Q: Which surface of the target does the binder cover?

A: The target is a universal stress protein from Bradyrhizobium sp., possibly just one domain of it. The 66-residue minibinder covers a largely hydrophobic surface formed by a strand near the end of the target's chain and the helices on either side. The structures and binding effects discussed here are inferred by computation, not observed.

Q: Here is the target: MATQRRSYETGHRPKCLVIVDDSAEADRAVYYASRWAVRSGGGVVMLRIIETEDQNQQWLGVADIMRAEAYEEANTALDRAAGRANGIAAITPERAIREGDPIEQILAAIDEDNDIAMLVLAA

And here is the starting binder: EIKRKRVKFDKFTYELLKKLAERGGLKVLVINLDDDDEYVDRLIPIDNVELFDDLTVDAPEVDLDQ

Predicted structure:
């Protein structure tokens, strides 16, 4: 059962969710999300997803080393994207890393944060 | 007068939009590509979309820039 959005309630500010990968499309999404945040007085949430692909299995065996490396790469990408957003709009985005299927994790992030009012996709 | 446009998406974006439409309550901005227009942004009011089995989505054209 979907929970009502709380983005515009007193004491809450709307947030825009942006998915950060290394694509040019993600750079465009960061730009528009940053511009939207300035105009709305809201925030930006940046999500990096570490895919486990179609295998449905979590990181097994050598997981500690590979997972640590994946997290370092994710934080580097988030640092770069946050720097771009700050340069565009003088904002400090929230940052999140999730593991799993990208669609499922995007939906979960939205369900878990009722202040998210908008998702920006570049297609 | 509000115009609608039907746009084809890749499978990932299409499936994500489909699941978001089932949930409702979220605005989705899709930065649409390719008509040789460098930036074409579309606000997709998830409550007012039509999805088709050929990976196309029909939605009203709405400008974010006022």
């Amino acid at each position: 059962m979907a929970t009502q959005r709380r983005s515009y309630e007193t004491g809450h500010r709307p947030k825009c969710l942006v998915i950060v990968d290394d694509s040019a499309e993600a750079d465009r999404a960061v730009y528009y999300a940053s511009r939207w945040a300035v105009r709305s007085g809201g925030g930006v949430v940046m999500l990096r997803i570490i895919e486990t692909e179609d295998q449905n299995q979590q990181w097994l065996g050598v997981a500690d080393i590979m997972r640590a490396e994946a997290y370092e790469e994710a934080n580097t990408a988030l640092d770069r994207a946050a720097g771009r957003a700050n340069g565009i709009a003088a904002i400090t985005p929230e940052r999140a890393i999730r593991e799993g299927d990208p669609i499922e994790q995007i939906l979960a992030a939205i369900d878990e944060d009722n202040d998210i009012a908008m998702l920006v996709l570049a297609a | 007068e509000i115009k609608r446009k039907r746009v084809k998406f890749d499978k990932f974006t299409y499936e994500l939009l489909k699941k978001l439409a089932e949930r409702g309550g979220l605005k989705v901005l899709v930065i649409n590509l390719d008509d040789d227009d460098e930036y074409v942004d579309r606000l997709i009011p998830i409550d007012n979309v039509e999805l088709f089995d050929d990976l196309t989505v029909d939605a009203p054209e709405v400008d974010l820039d006022q």

Each trial mutates the current lead, the best binder so far, and is compared with it. The first is T56S, at a strand threonine with no stable target contact. What does it do to the interaction?

A: Nothing notable; the interaction is predicted to hold. Serine makes no stable contact either, so the lost methyl group probably matters little. The starting binder remains the lead.

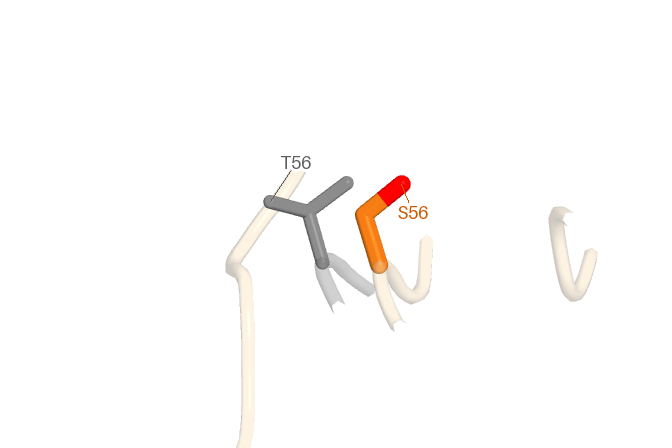
T56S, with no target residue near enough to draw; close-ups show old side chains in gray, new ones in orange and target residues in blue. The close-ups each come from a single predicted structure, whose polar contacts are dashed; the text counts only contacts that most of the models share.

Q: In the binder's helix, Thr13 grazes target Leu121 and Ala123, while Arg23 rests on Leu107 and forms a salt bridge with Asp111. What happens to binding with T13F and R23L?

A: Predicted binding decreases sharply, and the binder can no longer be placed with confidence. Leucine cannot form the salt bridge, and phenylalanine may be too bulky for its site. Either could be responsible, and both are discarded.

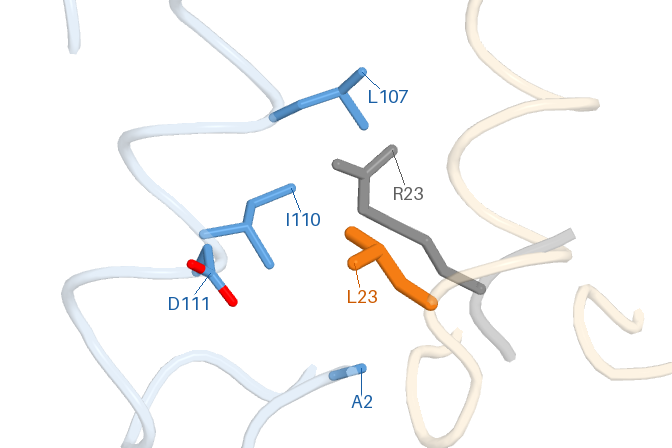
R23L beside target Leu107, Ile110 and Asp111.

Q: Binder Pro45 sits in a strand, without a lasting target contact. What is the expected affinity change for P45D?

A: An increase. Aspartate also makes no lasting contact, and the target's Met118 merely trades binder Leu26 for Leu29, so the contacts do not explain the gain. Replacing proline may let the binder's strand settle better. P45D joins the current lead.

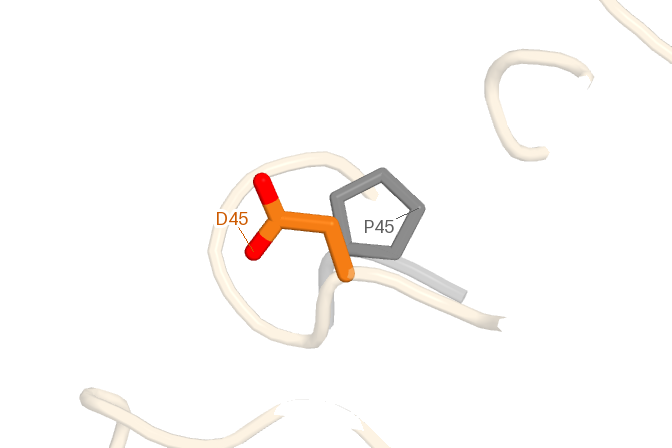
P45D, with no target residue close enough to show.

Q: Next come L29D and I31R. Binder Leu29 packs against target Tyr32, Met118 and Val120, and Ile31 against Glu25, Arg28, Ala29, Tyr32 and Val120. Their backbones hydrogen-bond to the target's strand. A help, a hindrance, or neither?

A: A major hindrance in the prediction, which finds no reliable binding arrangement. Two charges on a mostly nonpolar surface are probably costly to strip of water, though their separate effects are unknown. Neither is kept.

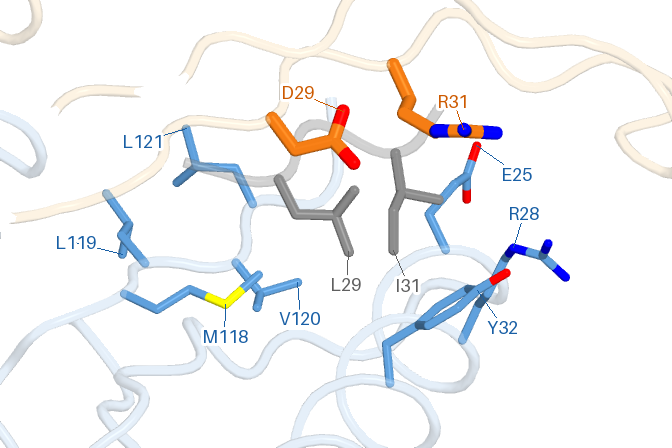
L29D and I31R, overlaid on the earlier design's pose, near target Glu25, Arg28, Tyr32 and Val120.

Q: I31V changes that same isoleucine, together with D41E. Binder Asp41 forms a salt bridge with target Arg28, and both touches and hydrogen-bonds to Tyr32. How does this variant fare?

A: About equally, by prediction. Valine keeps the backbone bonds and the contacts with target Glu25, Arg28 and Ala29, but lacks those with Tyr32 and Val120. Glutamate does everything aspartate did. Preserving each side chain's character seems sufficient here, and the lead is unchanged.

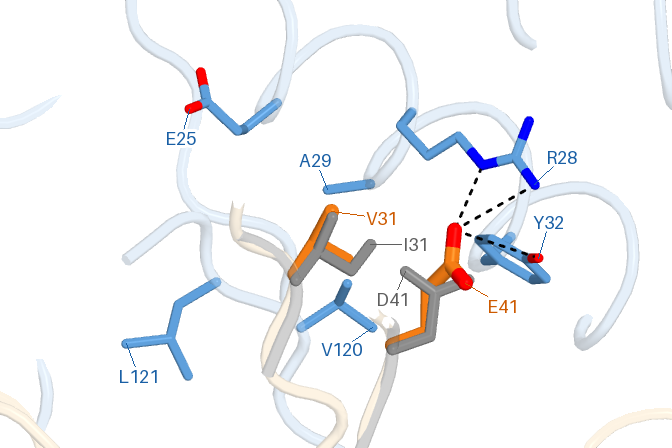
I31V and D41E among target Glu25, Arg28, Ala29, Tyr32 and Val120.

Q: Glu15, in the binder's helix, only brushes target Ile103. What does E15I do to the interaction?

A: Nothing notable in the model. Isoleucine does pack against target Ile103, but this contact is probably too peripheral to add much. The mutation is not carried forward.

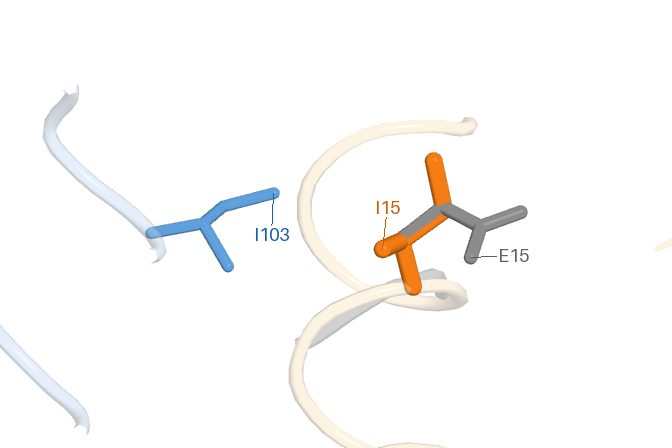
E15I next to target Ile103.

Q: Binder Asn32 lies against target Ala123, and Leu64, in the binder's tail, lightly touches target Tyr32 and Arg39. What happens to binding with N32T and L64I?

A: Predicted binding increases. Threonine only skims target Ala123, but Ile64 packs against target Tyr31 and Tyr32, and neighboring binder Asp65 gains a hydrogen bond to Tyr31. Binder Asp41 loses its bond to Tyr32. A better-seated tail is a plausible reason, although neither mutation is tested alone. Both enter the current lead.

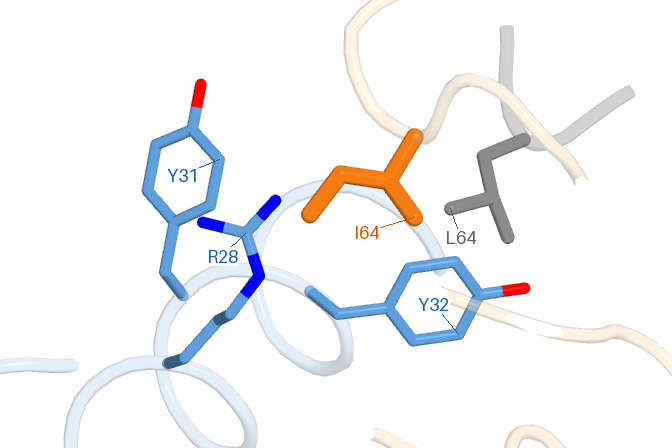
L64I by target Arg28, Tyr31 and Tyr32, with the old binder overlaid on the new pose.

Q: Binder Leu29 now contacts target Tyr32 and Val120, while Asp65 has that hydrogen bond and a salt bridge with target Arg35. What is the expected affinity change for L29I with D65E?

A: A large decrease. Ile29 retains leucine's contacts and backbone bonds and adds target Met118, whereas Glu65 has no stable hold on the target. The longer acid may misplace the tail's charge, but isoleucine's different branching could also contribute. The pair is dropped.

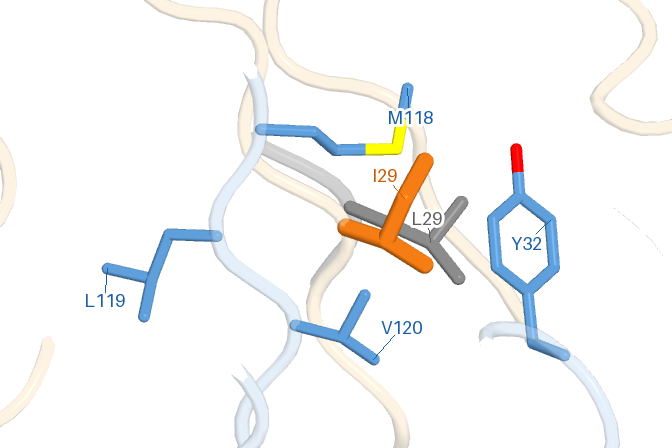
L29I facing target Tyr32, Met118, Leu119 and Val120.

Q: Binder Leu33 has only a faint contact with target Glu25, and Pro60 has no steady partner on the target. What is the verdict on L33K with P60E?

A: A predicted help. Lys33 forms a salt bridge with target Glu25, while Glu60 remains without a steady partner. A positive charge should suit that acidic neighbor better than leucine does, though removing the proline may help the binder's fold too. The current lead takes both.

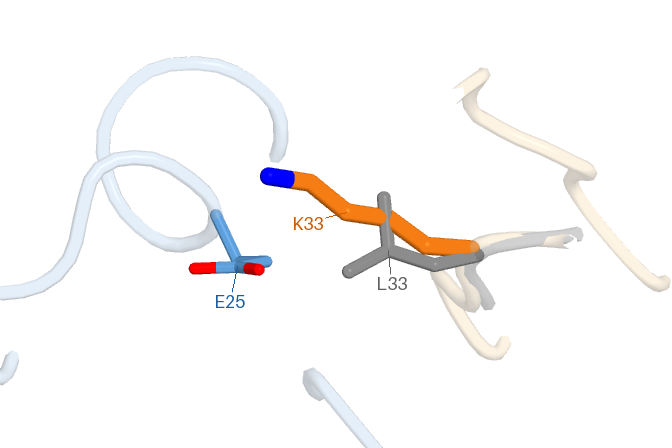
L33K alongside target Glu25.

Q: F9I and G25I are in binder loops. Phe9 has no persistent target contact in the current lead, and Gly25 just grazes target Arg5, Ile116 and Ala117. How does this variant fare?

A: Far worse in the prediction, even though Ile9 reaches target Ala123 and Ile25 meets Arg5. The new contacts do not account for that. Glycine allows backbone angles that isoleucine resists, so the loop may be strained, but F9I cannot be excluded as a cause. Both are set aside.

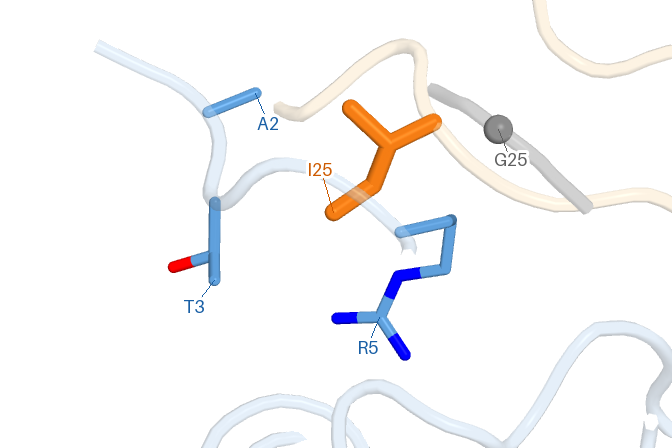
G25I near target Ala2, Thr3 and Arg5.

Q: Binder Leu26 rests on target Ala117, and Asn48 lies in a loop with no regular target contact. What do L26I and N48E do to the interaction?

A: The modelled interaction holds. Ile26 touches target Ile110 and Met118 as well as Ala117, and Glu48 finds no partner. This site appears to accept either hydrophobic side chain, and the lead stays as it is.

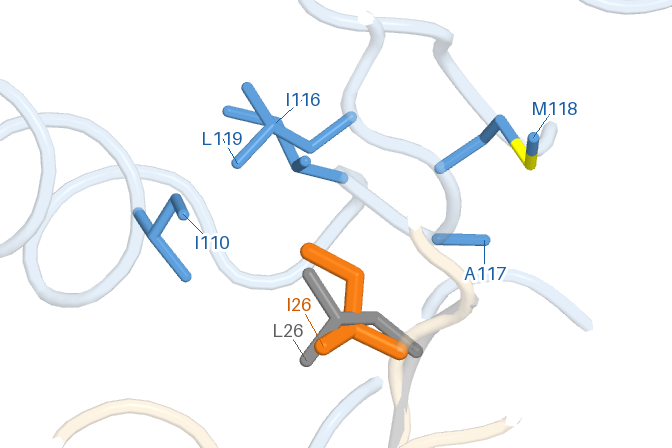
L26I amid target Ile110, Ile116, Ala117 and Met118.

Q: Binder Lys27 makes backbone hydrogen bonds with target Ala117 and Leu119 and leans on Met118. What happens to binding with K27R?

A: Predicted binding stays put. Arginine loses the contact with target Met118 but keeps both hydrogen bonds, suggesting that the backbone does most of the work here. Lysine is retained.

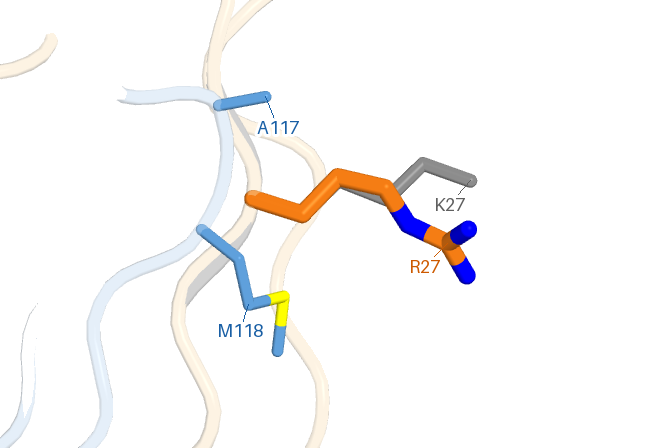
K27R beside target Ala117 and Met118.

Q: Leu43, in a binder strand, makes only glancing contact with target Met118. What is the expected affinity change for L43N?

A: A large decrease. Asparagine has no stable target contact, and elsewhere binder Val28 loses target Leu119 while Ile64 loses Arg28 and Tyr31. Leucine's own contact seems too small to explain this, so it may support the binder's structure behind the interface. It stays in the lead.

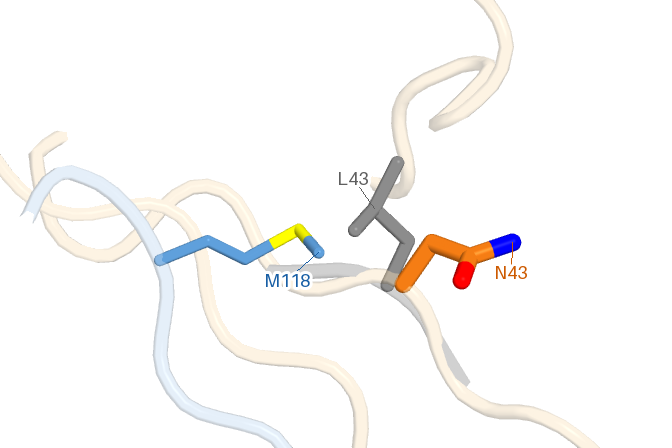
L43N near target Met118.

Q: In the binder's helix, Leu16 nestles against target Ile103, Ile106, Leu107 and Leu121, and Leu20 touches Leu107. Are L16E and L20I a help, a hindrance, or neither?

A: A severe hindrance, as computed, and the binder shifts position. Glu16 keeps only target Ile103, while Ile20 reaches Ile103, Ile106, Leu107 and Leu119. A charge in this hydrophobic patch is the likelier culprit, though the two changes are not separated. Neither is adopted.

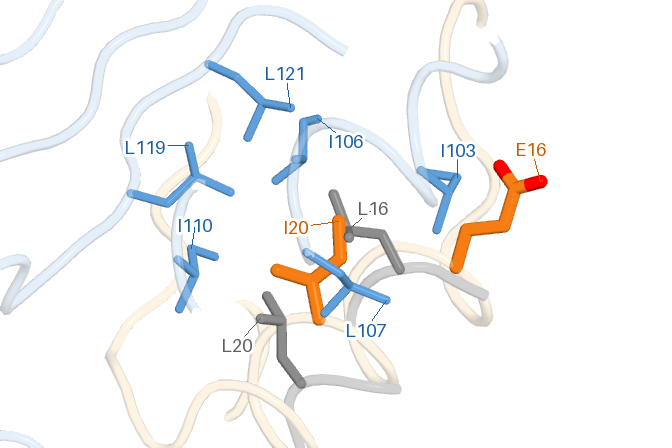
L16E and L20I against target Ile103, Ile106, Leu107, Leu119 and Leu121.

Q: L29S comes alone, replacing the binder leucine that sits on target Tyr32 and Val120. How does it fare?

A: Far worse, by prediction. Serine preserves the backbone bonds and touches target Val120, but loses Tyr32, and binder Lys33's salt bridge disappears. Strand pairing alone seems insufficient. Since the isoleucine variant also suffered, leucine's particular shape may matter along with its hydrophobicity. Leucine remains.

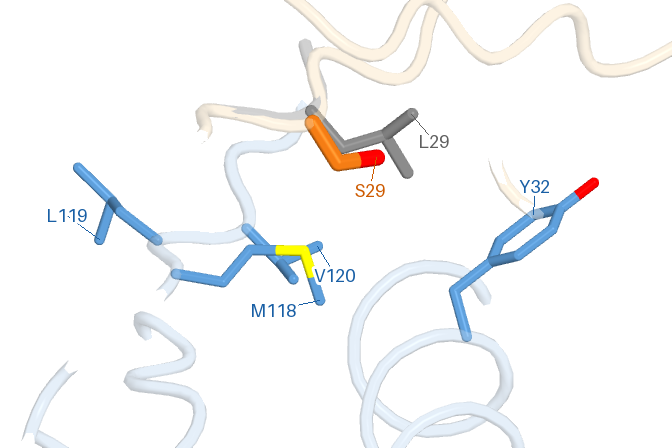
L29S opposite target Tyr32, Met118, Leu119 and Val120.

Q: L16M and L20F replace the two binder leucines on the hydrophobic patch around target Leu107. What do they do to the interaction?

A: They are predicted to loosen it. Met16 keeps target Ile103 and Ile106 but loses Leu107 and Leu121, while Phe20 spreads over Ile106, Leu107, Ile110, Leu119 and Leu121. The setback is smaller than with L16E and L20I, consistent with a preference for nonpolar residues, but the larger ring may crowd its neighbor. The lead keeps both leucines.

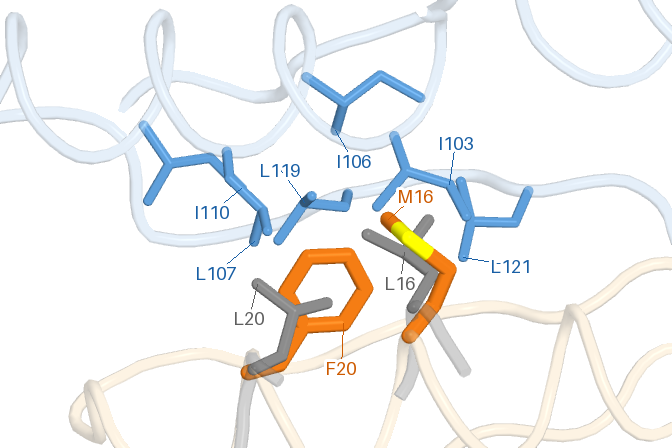
L16M and L20F among target Ile103, Ile106, Leu107, Ile110 and Leu121.

Q: Which design comes out best overall?

A: The one carrying N32T, L33K, P45D, P60E and L64I. It is predicted to bind far better than the starting binder, with a confidently modelled interface.

Its sequence is: EIKRKRVKFDKFTYELLKKLAERGGLKVLVITKDDDDEYVDRLIDIDNVELFDDLTVDAEEVDIDQ

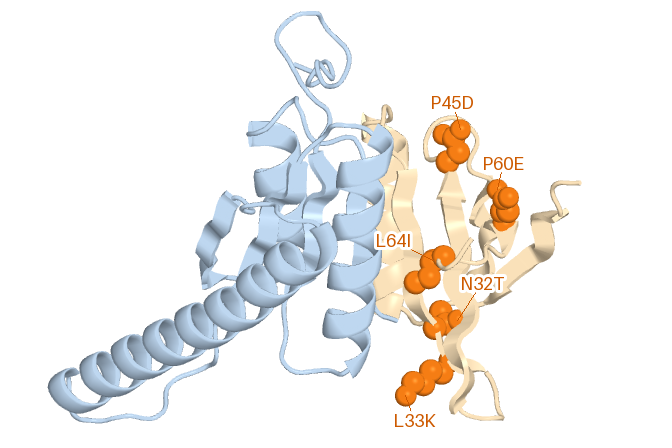
The final complex, with the target pale blue, the binder pale orange and side chains that differ from the start as orange spheres.

Q: What does this target want from a binder?

A: The predictions favor a strand whose backbone, at binder positions 27, 29 and 31, pairs with target Ala117, Leu119, Leu121 and Ala123. Position 29 does best with leucine, while 31 appears to accept isoleucine or valine. Beside it, they favor a helix presenting Phe12, Leu16 and Leu20 to the hydrophobic patch around target Ile103 and Leu107.

Around this core, the best design matches charges: binder Arg23 with target Asp111, Lys33 with Glu25, and Asp41 with Arg28. Its tail places Ile64 and Asp65 against target Tyr31, Tyr32 and Arg35. Behind the interface, the predictions favor leucine at binder position 43 and aspartate over proline at 45.

They argue against charged or small polar residues in the hydrophobic core and, more tentatively, against replacing binder Gly25 or lengthening Asp65. Extra contacts alone are a poor guide, since several variants add them with no predicted gain in binding.